# A helical minibinder on the loops of an Oceanococcus porin

The binder covers a cluster of loops and the adjoining strands of a porin family outer membrane protein from Oceanococcus atlanticus. This surface mixes small nonpolar side chains with polar and charged ones, notably aspartates. The 85-residue minibinder initially meets it mostly through helix 2.

Target sequence: MVSGVRFAGVAMLLGAASPLTAAPLDYNYLQASWLRVSPDLAHAEDADGYEARLSAPLEPGSFLRVSYSRYKNDASNAEVSALSGGIGMFSRIAEHADIYGLVSYETLDRKVVDKDSGYAIELGLRWATSSRLELDAGARYLNLDDSPDEVIWFGGLAVQLSPAIALTAQYSQGDDDRRYTAGLRFFSTE

Starting binder: DDDDEEEERNDRNLKEGHRRLKELADELEAELETASKKEQVKDAWRKQRNIYFYAAFTGDPEVVAAALEAGLQELRDTAIEALNQ

The predicted pose of the binder on its target:
Amino acid sequence: MVSGVRFAGVAMLLGAASPLTAAPLDYNYLQASWLRVSPDLAHAEDADGYEARLSAPLEPGSFLRVSYSRYKNDASNAEVSALSGGIGMFSRIAEHADIYGLVSYETLDRKVVDKDSGYAIELGLRWATSSRLELDAGARYLNLDDSPDEVIWFGGLAVQLSPAIALTAQYSQGDDDRRYTAGLRFFSTE
Amino acid sequence: DDDDEEEERNDRNLKEGHRRLKELADELEAELETASKKEQVKDAWRKQRNIYFYAAFTGDPEVVAAALEAGLQELRDTAIEALNQ
Repeated sequence: MVSGVRFAGVAMLLGAASPLTAAPLDYNYLQASWLRVSPDLAHAEDADGYEARLSAPLEPGSFLRVSYSRYKNDASNAEVSALSGGIGMFSRIAEHADIYGLVSYETLDRKVVDKDSGYAIELGLRWATSSRLELDAGARYLNLDDSPDEVIWFGGLAVQLSPAIALTAQYSQGDDDRRYTAGLRFFSTE
Repeated sequence: DDDDEEEERNDRNLKEGHRRLKELADELEAELETASKKEQVKDAWRKQRNIYFYAAFTGDPEVVAAALEAGLQELRDTAIEALNQ
């Protein structure tokens, strides 16, 4: 069994190969992404849309996260929007790695069909492998009242383009679909 | 215009299929005597509505119709299984 400490140790070795420690793992940002949702059903077409995410630090060692997404499938004109808001905590488990947990309230609006709501619990890791590269990975348990329970696995990266902007990409795998995002994360330079 | 009318028709059809799934699930739940048996039908409904929703992403009316009919049948089968417990 690999513990979080052993995993963080591998990330620290990779980070130690860099000339400088990576930028702080920052929980104060705004992110805007293109989103693609790919159903795990044969011949189903993808849906495209966008996601906006706000992360704001709260003291001590906690953060607020709010996300909004919307996507649409052209074959059926089906449209979905989702709003998430929650509070998380993080802990530095290695020099360049954090573990975090987040509990969120979740809403899902399948336009013309119904609305659904519930909660999610997310656990994740953020590794600053260099001054310009962050990796993340984790899992989210999603429990909506009128949908099957779901565990969603995700992994992603952020490449720092400047002190204020990173390029992001993430992949996630749920029970019935896969999701891809690519976008920009904006940081406060204060 | 034509796009608005077609879009409204597609929306009505999608909503009607989801309504049929929910109504059948509710009717079957009402005929079952224990919370455990009712939950079996409710769980089947949650699964079938999700499958039906994504079937629309194929853009193929025959696939959508087949998914609806398969979902309705799965609900009936689940209720029969629960009655035999």

All structures and outcomes here come from computation, and none has been measured experimentally. Each trial alters the working design, the best binder up to that point, and is compared with it. Substitutions are always in the binder.

## The target's D145–P148 loop and its surroundings

Trial 1 makes K15→F/R46→V. Binder K15 grazes target V112, while R46 hydrogen-bonds to the backbone of target D145 and lies along D146, S147 and P148. By the model, the variant is far less likely to bind. It cannot be placed reliably on the target. Valine lacks arginine's reach and hydrogen-bond donors, a plausible cause, though F15 may share the blame.

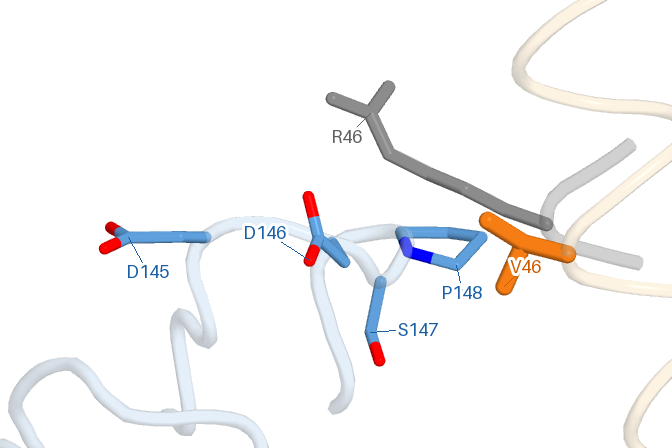
R46→V beside target D145–P148, with the old side chain gray, the new one orange and target residues blue. Each close-up shows one of several predicted models, with close polar atoms joined by dashes; the text goes by what most predictions agree on, which may be fewer bonds.

Trial 2 tests D11→N/R49→Y. Binder D11 brushes target V112, and R49 hydrogen-bonds to the backbone of target D146 while sitting near the similarly charged R110. The modelled interface is about as good as before, so the starting design stays. N11 settles against target V112 and Y49 against V113. These contacts and the relief of charge repulsion may offset the lost hydrogen bond.

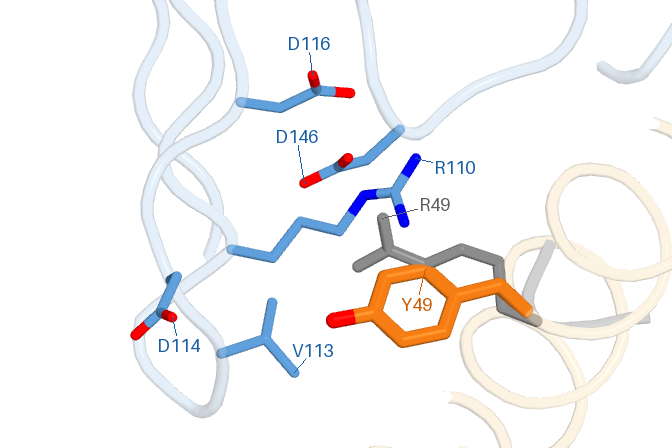
R49→Y near target R110, V113, D114 and D146.

In trial 3, R46→G/A56→G removes the arginine lying along target D145–P148 and an alanine in light contact with target N73 and S76. The pair is predicted to destabilize the complex. G46 keeps only a faint contact with target P148, and G56 makes a backbone hydrogen bond to target S76. Some contacts form elsewhere, but binder Y54 and F57 each lose some. The missing arginine and glycine's poor helix propensity could both contribute.

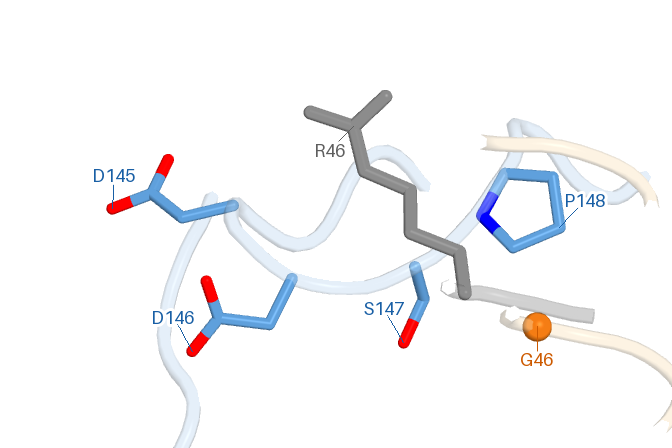
R46→G beside target D145, D146, S147 and P148.

## The loops carrying target S76 and L41

Trial 4 is A56→Y alone, at the alanine that skims target N73 and S76. The calculation favors it, and it enters the working design. Y56 rests against target S76 and makes a backbone hydrogen bond to it. The ring probably covers loop surface that a methyl group cannot reach.

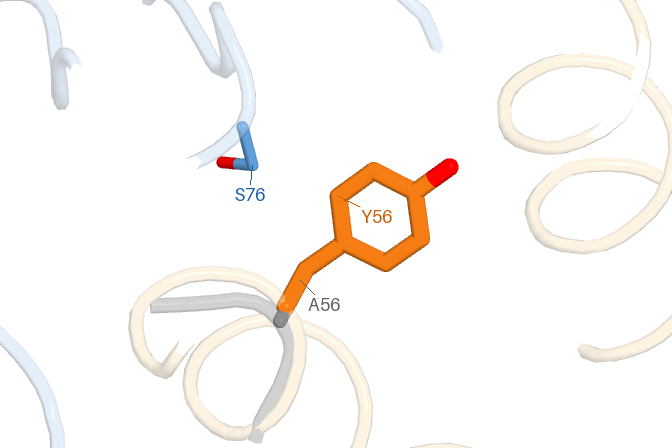
A56→Y next to target S76.

Trial 5, A55→V, enlarges the neighboring alanine, which just reaches target L41. The result is expected to be a weaker binder. V55 meets target L41 more fully, but binder T58 loses contact with target H43. Extra bulk here may nudge the loop out of position.

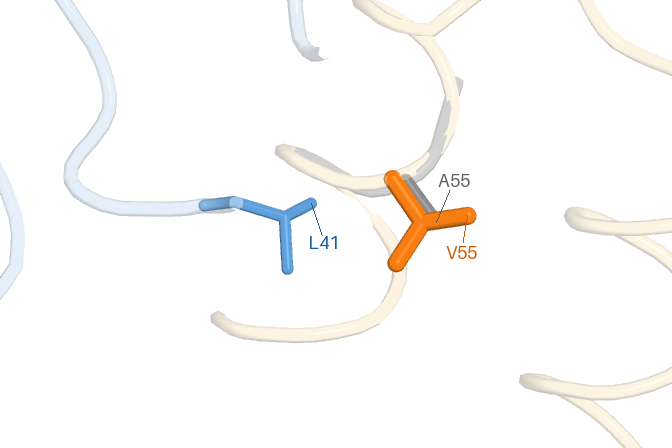
A55→V next to target L41.

Trial 6 combines E7→K/Y56→Q. In the working design, E7 hydrogen-bonds to target N77, and Y56 lies against target S76. The modelled interface improves, and both substitutions are carried forward. K7 leans on target N77, while Q56 retains only the backbone hydrogen bond to S76. These contacts do not explain the gain. Replacing a negative charge with a positive one may suit this acidic surface, but neither substitution is tested alone.

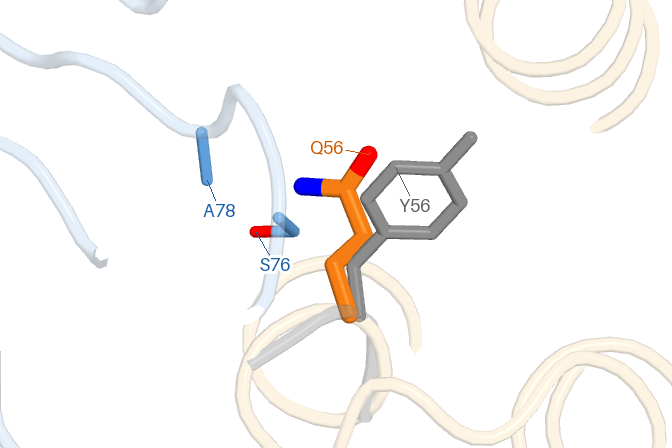
Y56→Q near target S76 and A78.

## The middle of helix 2 and its supports

Trial 7 introduces K47→M/R49→K/F53→H/G59→K. Binder K47 touches target P148, and R49 now has a salt bridge to target D114 alongside its D146 contacts. F53 covers target A78, V80, R110 and V113, and G59 grazes target A75. The set is strongly disfavored by the calculation. K49 preserves the arginine's interactions and K59 gains salt bridges to target E45 and D74, but M47 drifts from P148 and H53 retains only R110. Lost nonpolar coverage at position 53 is a likely cause, though it is not isolated.

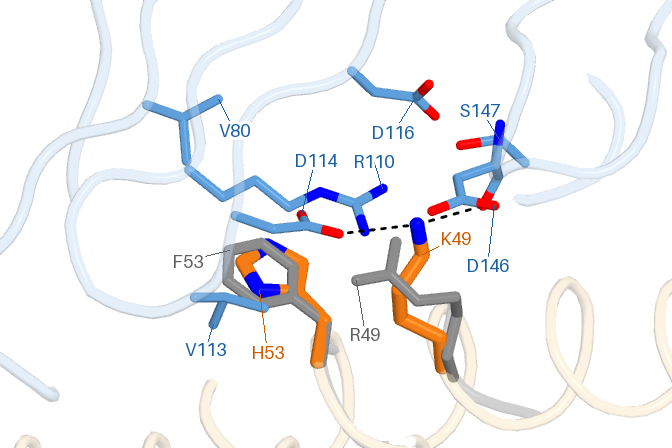
R49→K and F53→H among target V80, R110, V113, D114 and D146.

Trial 8, A66→G, changes a helix 3 residue with no lasting target contact. The variant is less likely to bind, by the model. G66 makes no steady contact either, yet binder D11 and L14 leave target V112 and V113, and R49 loses its salt bridge. Glycine may loosen the fold that positions these residues.

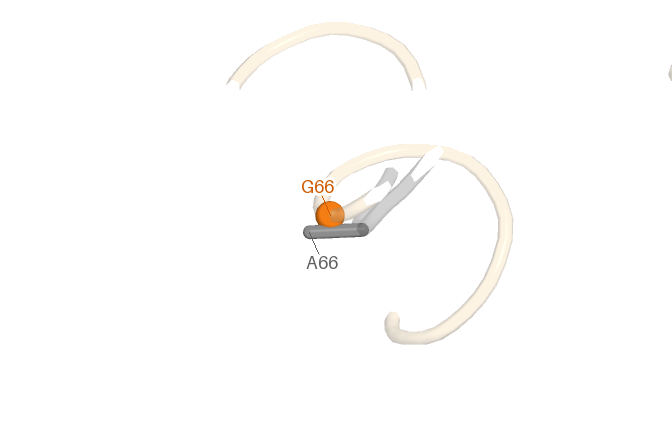
A66→G, with no target residue close enough to be drawn.

Trial 9 makes Y54→Q/Q56→Y. Binder Y54 lies against target P39, D176 and D177 and hydrogen-bonds to D177, while Q56 has its backbone bond to target S76. The modelled interface deteriorates. Y56 spreads over target S76, N77 and A78 without that bond, and Q54 only brushes target L41 and D176. Several contacts elsewhere also shift. Since tyrosine at 56 was favored earlier, losing the ring and hydroxyl at 54 is the likelier cause.

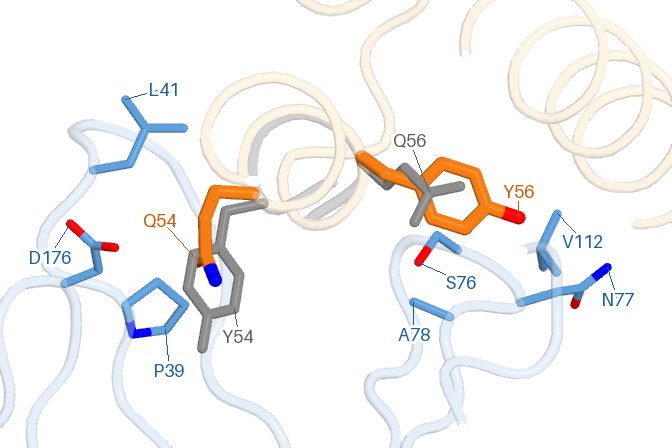
Y54→Q and Q56→Y near target P39, L41, S76, N77, A78 and D176.

Trial 10 pairs K47→M/F53→Q, replacing the lysine on target P148 and the ring over target A78, V80, R110 and V113. It is predicted to destabilize the complex greatly. Q53 keeps only target R110, M47 hardly reaches P148, and binder L14 and R49 lose contacts. As with histidine, a polar side chain seems a poor cover for the target's valines. Both trials include M47, however, so its effect cannot be separated.

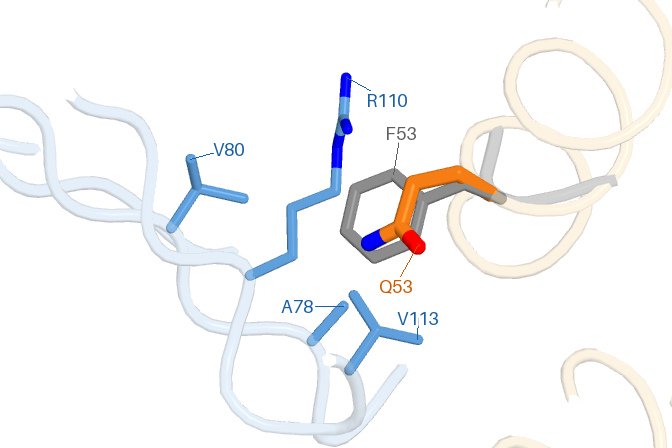
F53→Q facing target A78, V80, R110 and V113.

Trial 11, K15→Y/R46→I, returns to the lysine skimming target V112 and the arginine along target D145–P148. This design is expected to be a far weaker binder. The model finds no dependable bound arrangement. Losing the arginine probably hurts again, but the G46 design of trial 3 still docked, so the aromatic residue at 15 or the branched one at 46 may add to the damage.

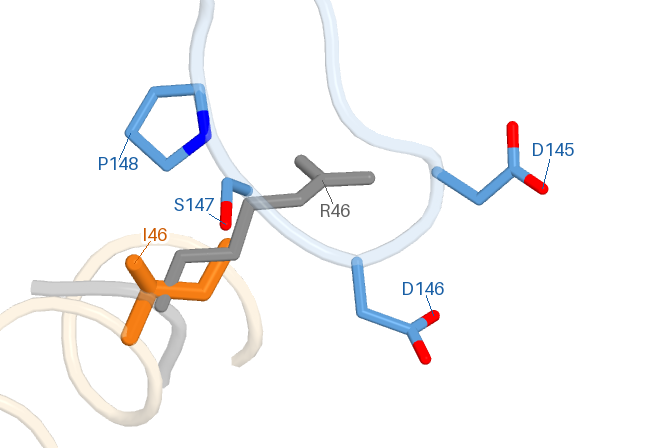
R46→I beside target D145–P148.

## The edges of the interface

Trial 12 tests R49→A/F57→W. Binder R49 engages target D114 and D146 close to R110. F57 nestles among target P39, A44, A47, N73 and A78, with a backbone hydrogen bond to E45. The calculation shows no clear preference, and the working design is kept. A49 makes no steady contact. W57 keeps the backbone bond and reaches target V37 and Y71, giving up A44 and A78. Either both substitutions are tolerated or their effects cancel.

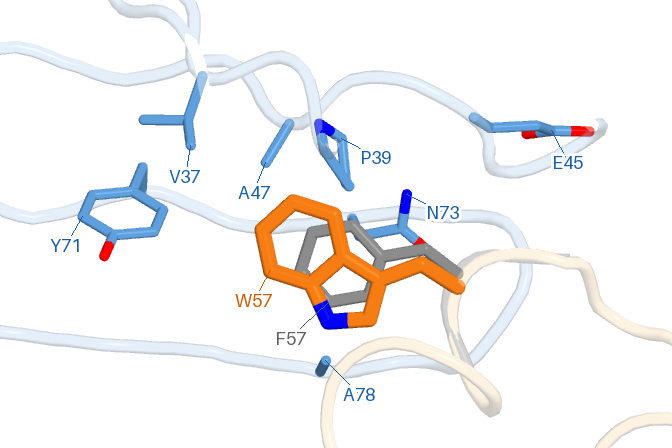
F57→W among target V37, P39, E45, A47, Y71, N73 and A78.

Trial 13 is A67→Y, at a helix 3 position that makes no steady contact with the target. Predicted stability is essentially unchanged, and the substitution is not adopted. Y67 reaches target L41, while contacts around target V112–D114 are reshuffled. The gains and losses appear to balance.

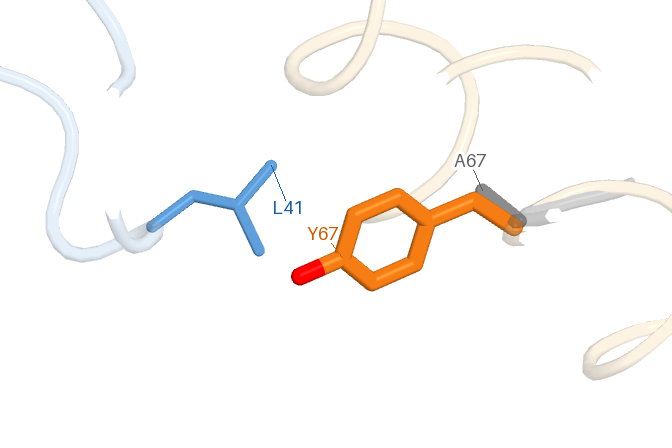
A67→Y next to target L41.

Trial 14 makes K7→Q/A55→L, where K7 rests on target N77 and A55 grazes target L41. The model rates this design less likely to bind. Q7 is left in faint contact with N77, L55 presses on L41, and binder N50 loses a hydrogen bond to target R110. The result fits the earlier cost of bulk at 55, although removing the positive charge at 7 could also matter.

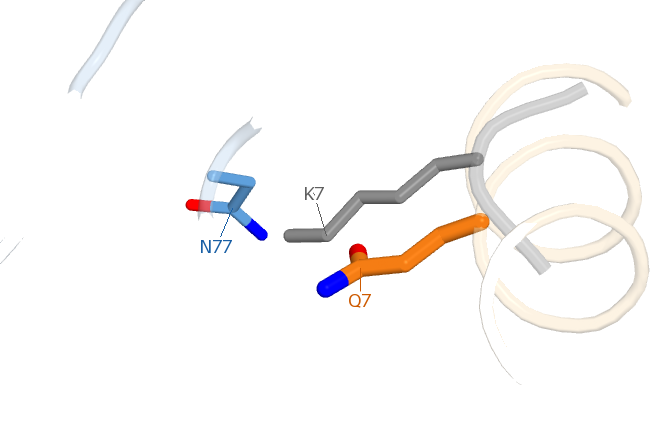
K7→Q next to target N77.

Trial 15 brings together E33→D/Q56→Y/T58→S/A67→Y. Binder E33 and A67 have no steady target contacts, Q56 has its backbone bond to target S76, and T58 touches target H43 and A44. The combination is predicted to stabilize the complex and becomes the working design. Y56 keeps the bond and covers target S76 and A78, S58 touches only H43, Y67 meets L41, and D33 stays clear of the target. Binder I51 and V63 now reach target L41 and H43, and F57 gains a backbone hydrogen bond to target N73. The loops seem to fit more closely, but no single substitution can be credited, and Y67 alone was neutral.

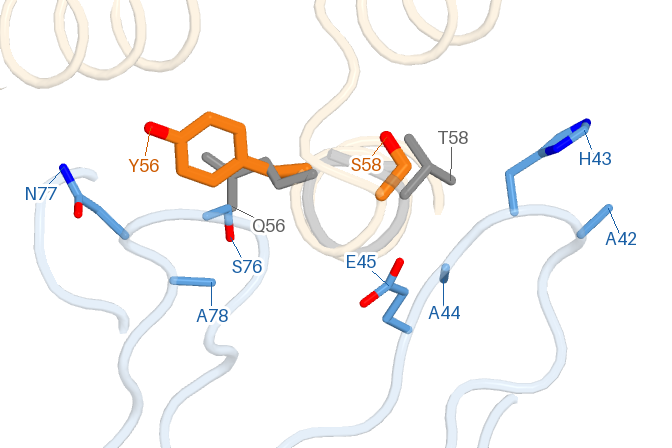
T58→S and Q56→Y near target A42–E45 and S76–A78.

Trial 16 applies H18→K/R46→G/Y56→K/Y67→L. The old binder residues contact target V113, D145–P148, S76 and A78, and L41, respectively. The calculation disfavors the set heavily. No trustworthy complex emerges, so new contacts cannot be described. Disturbing so many separate patches at once probably leaves too little to orient the binder.

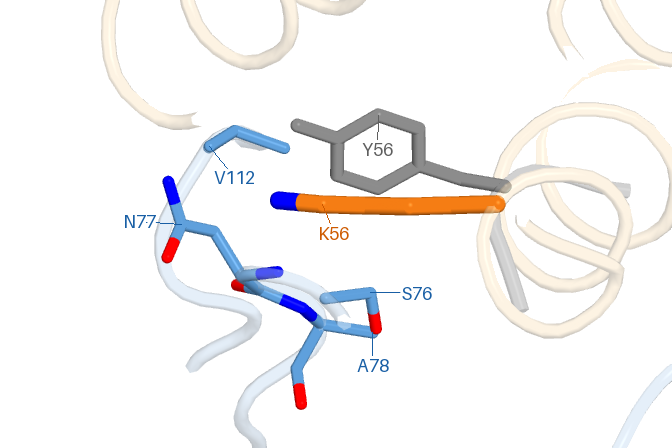
Y56→K near target S76, N77, A78 and V112.

## What the surface asks of a binder

The best design overall comes from trial 15 and differs from the start by E7→K/E33→D/A56→Y/T58→S/A67→Y. Its interface is confidently modelled, and it is expected to be a much stronger binder than the starting design.

Final binder: DDDDEEKERNDRNLKEGHRRLKELADELEAELDTASKKEQVKDAWRKQRNIYFYAYFSGDPEVVAAYLEAGLQELRDTAIEALNQ

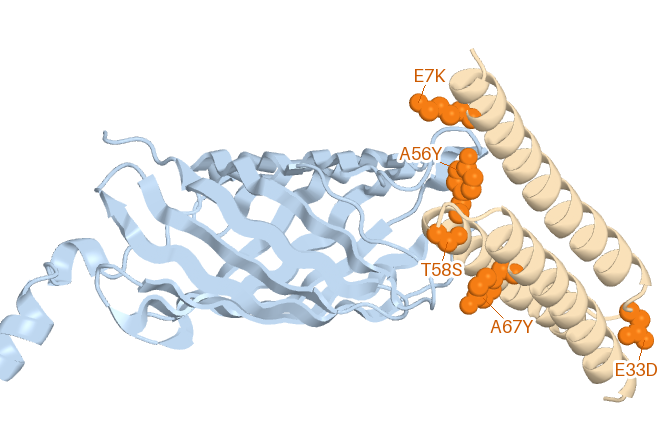
The final complex, with the target pale blue, the binder pale orange and side chains that differ from the start as orange spheres.

The predictions favor an interface carried by binder helix 2. They point to a long hydrogen-bond donor, R46, along target D145–P148, a nonpolar ring, F53, over target V80 and V113, and Y54 to cover target P39 and bond to D177. Every replacement at these positions was disfavored, although always alongside other substitutions.

An aromatic residue at binder 57 fills the hollow by target P39 and N73. Tyrosine at 56 is preferred to alanine against target S76, with glutamine also workable. K7, S58 and Y67 belong to favored combinations, and position 49 appears tolerant.

The calculations argue against enlarging binder A55 or putting glycine at 66, and they caution against polar side chains at 53 or an aromatic 15 paired with a branched 46. Added contacts alone, as at target L41, do not ensure better predicted binding.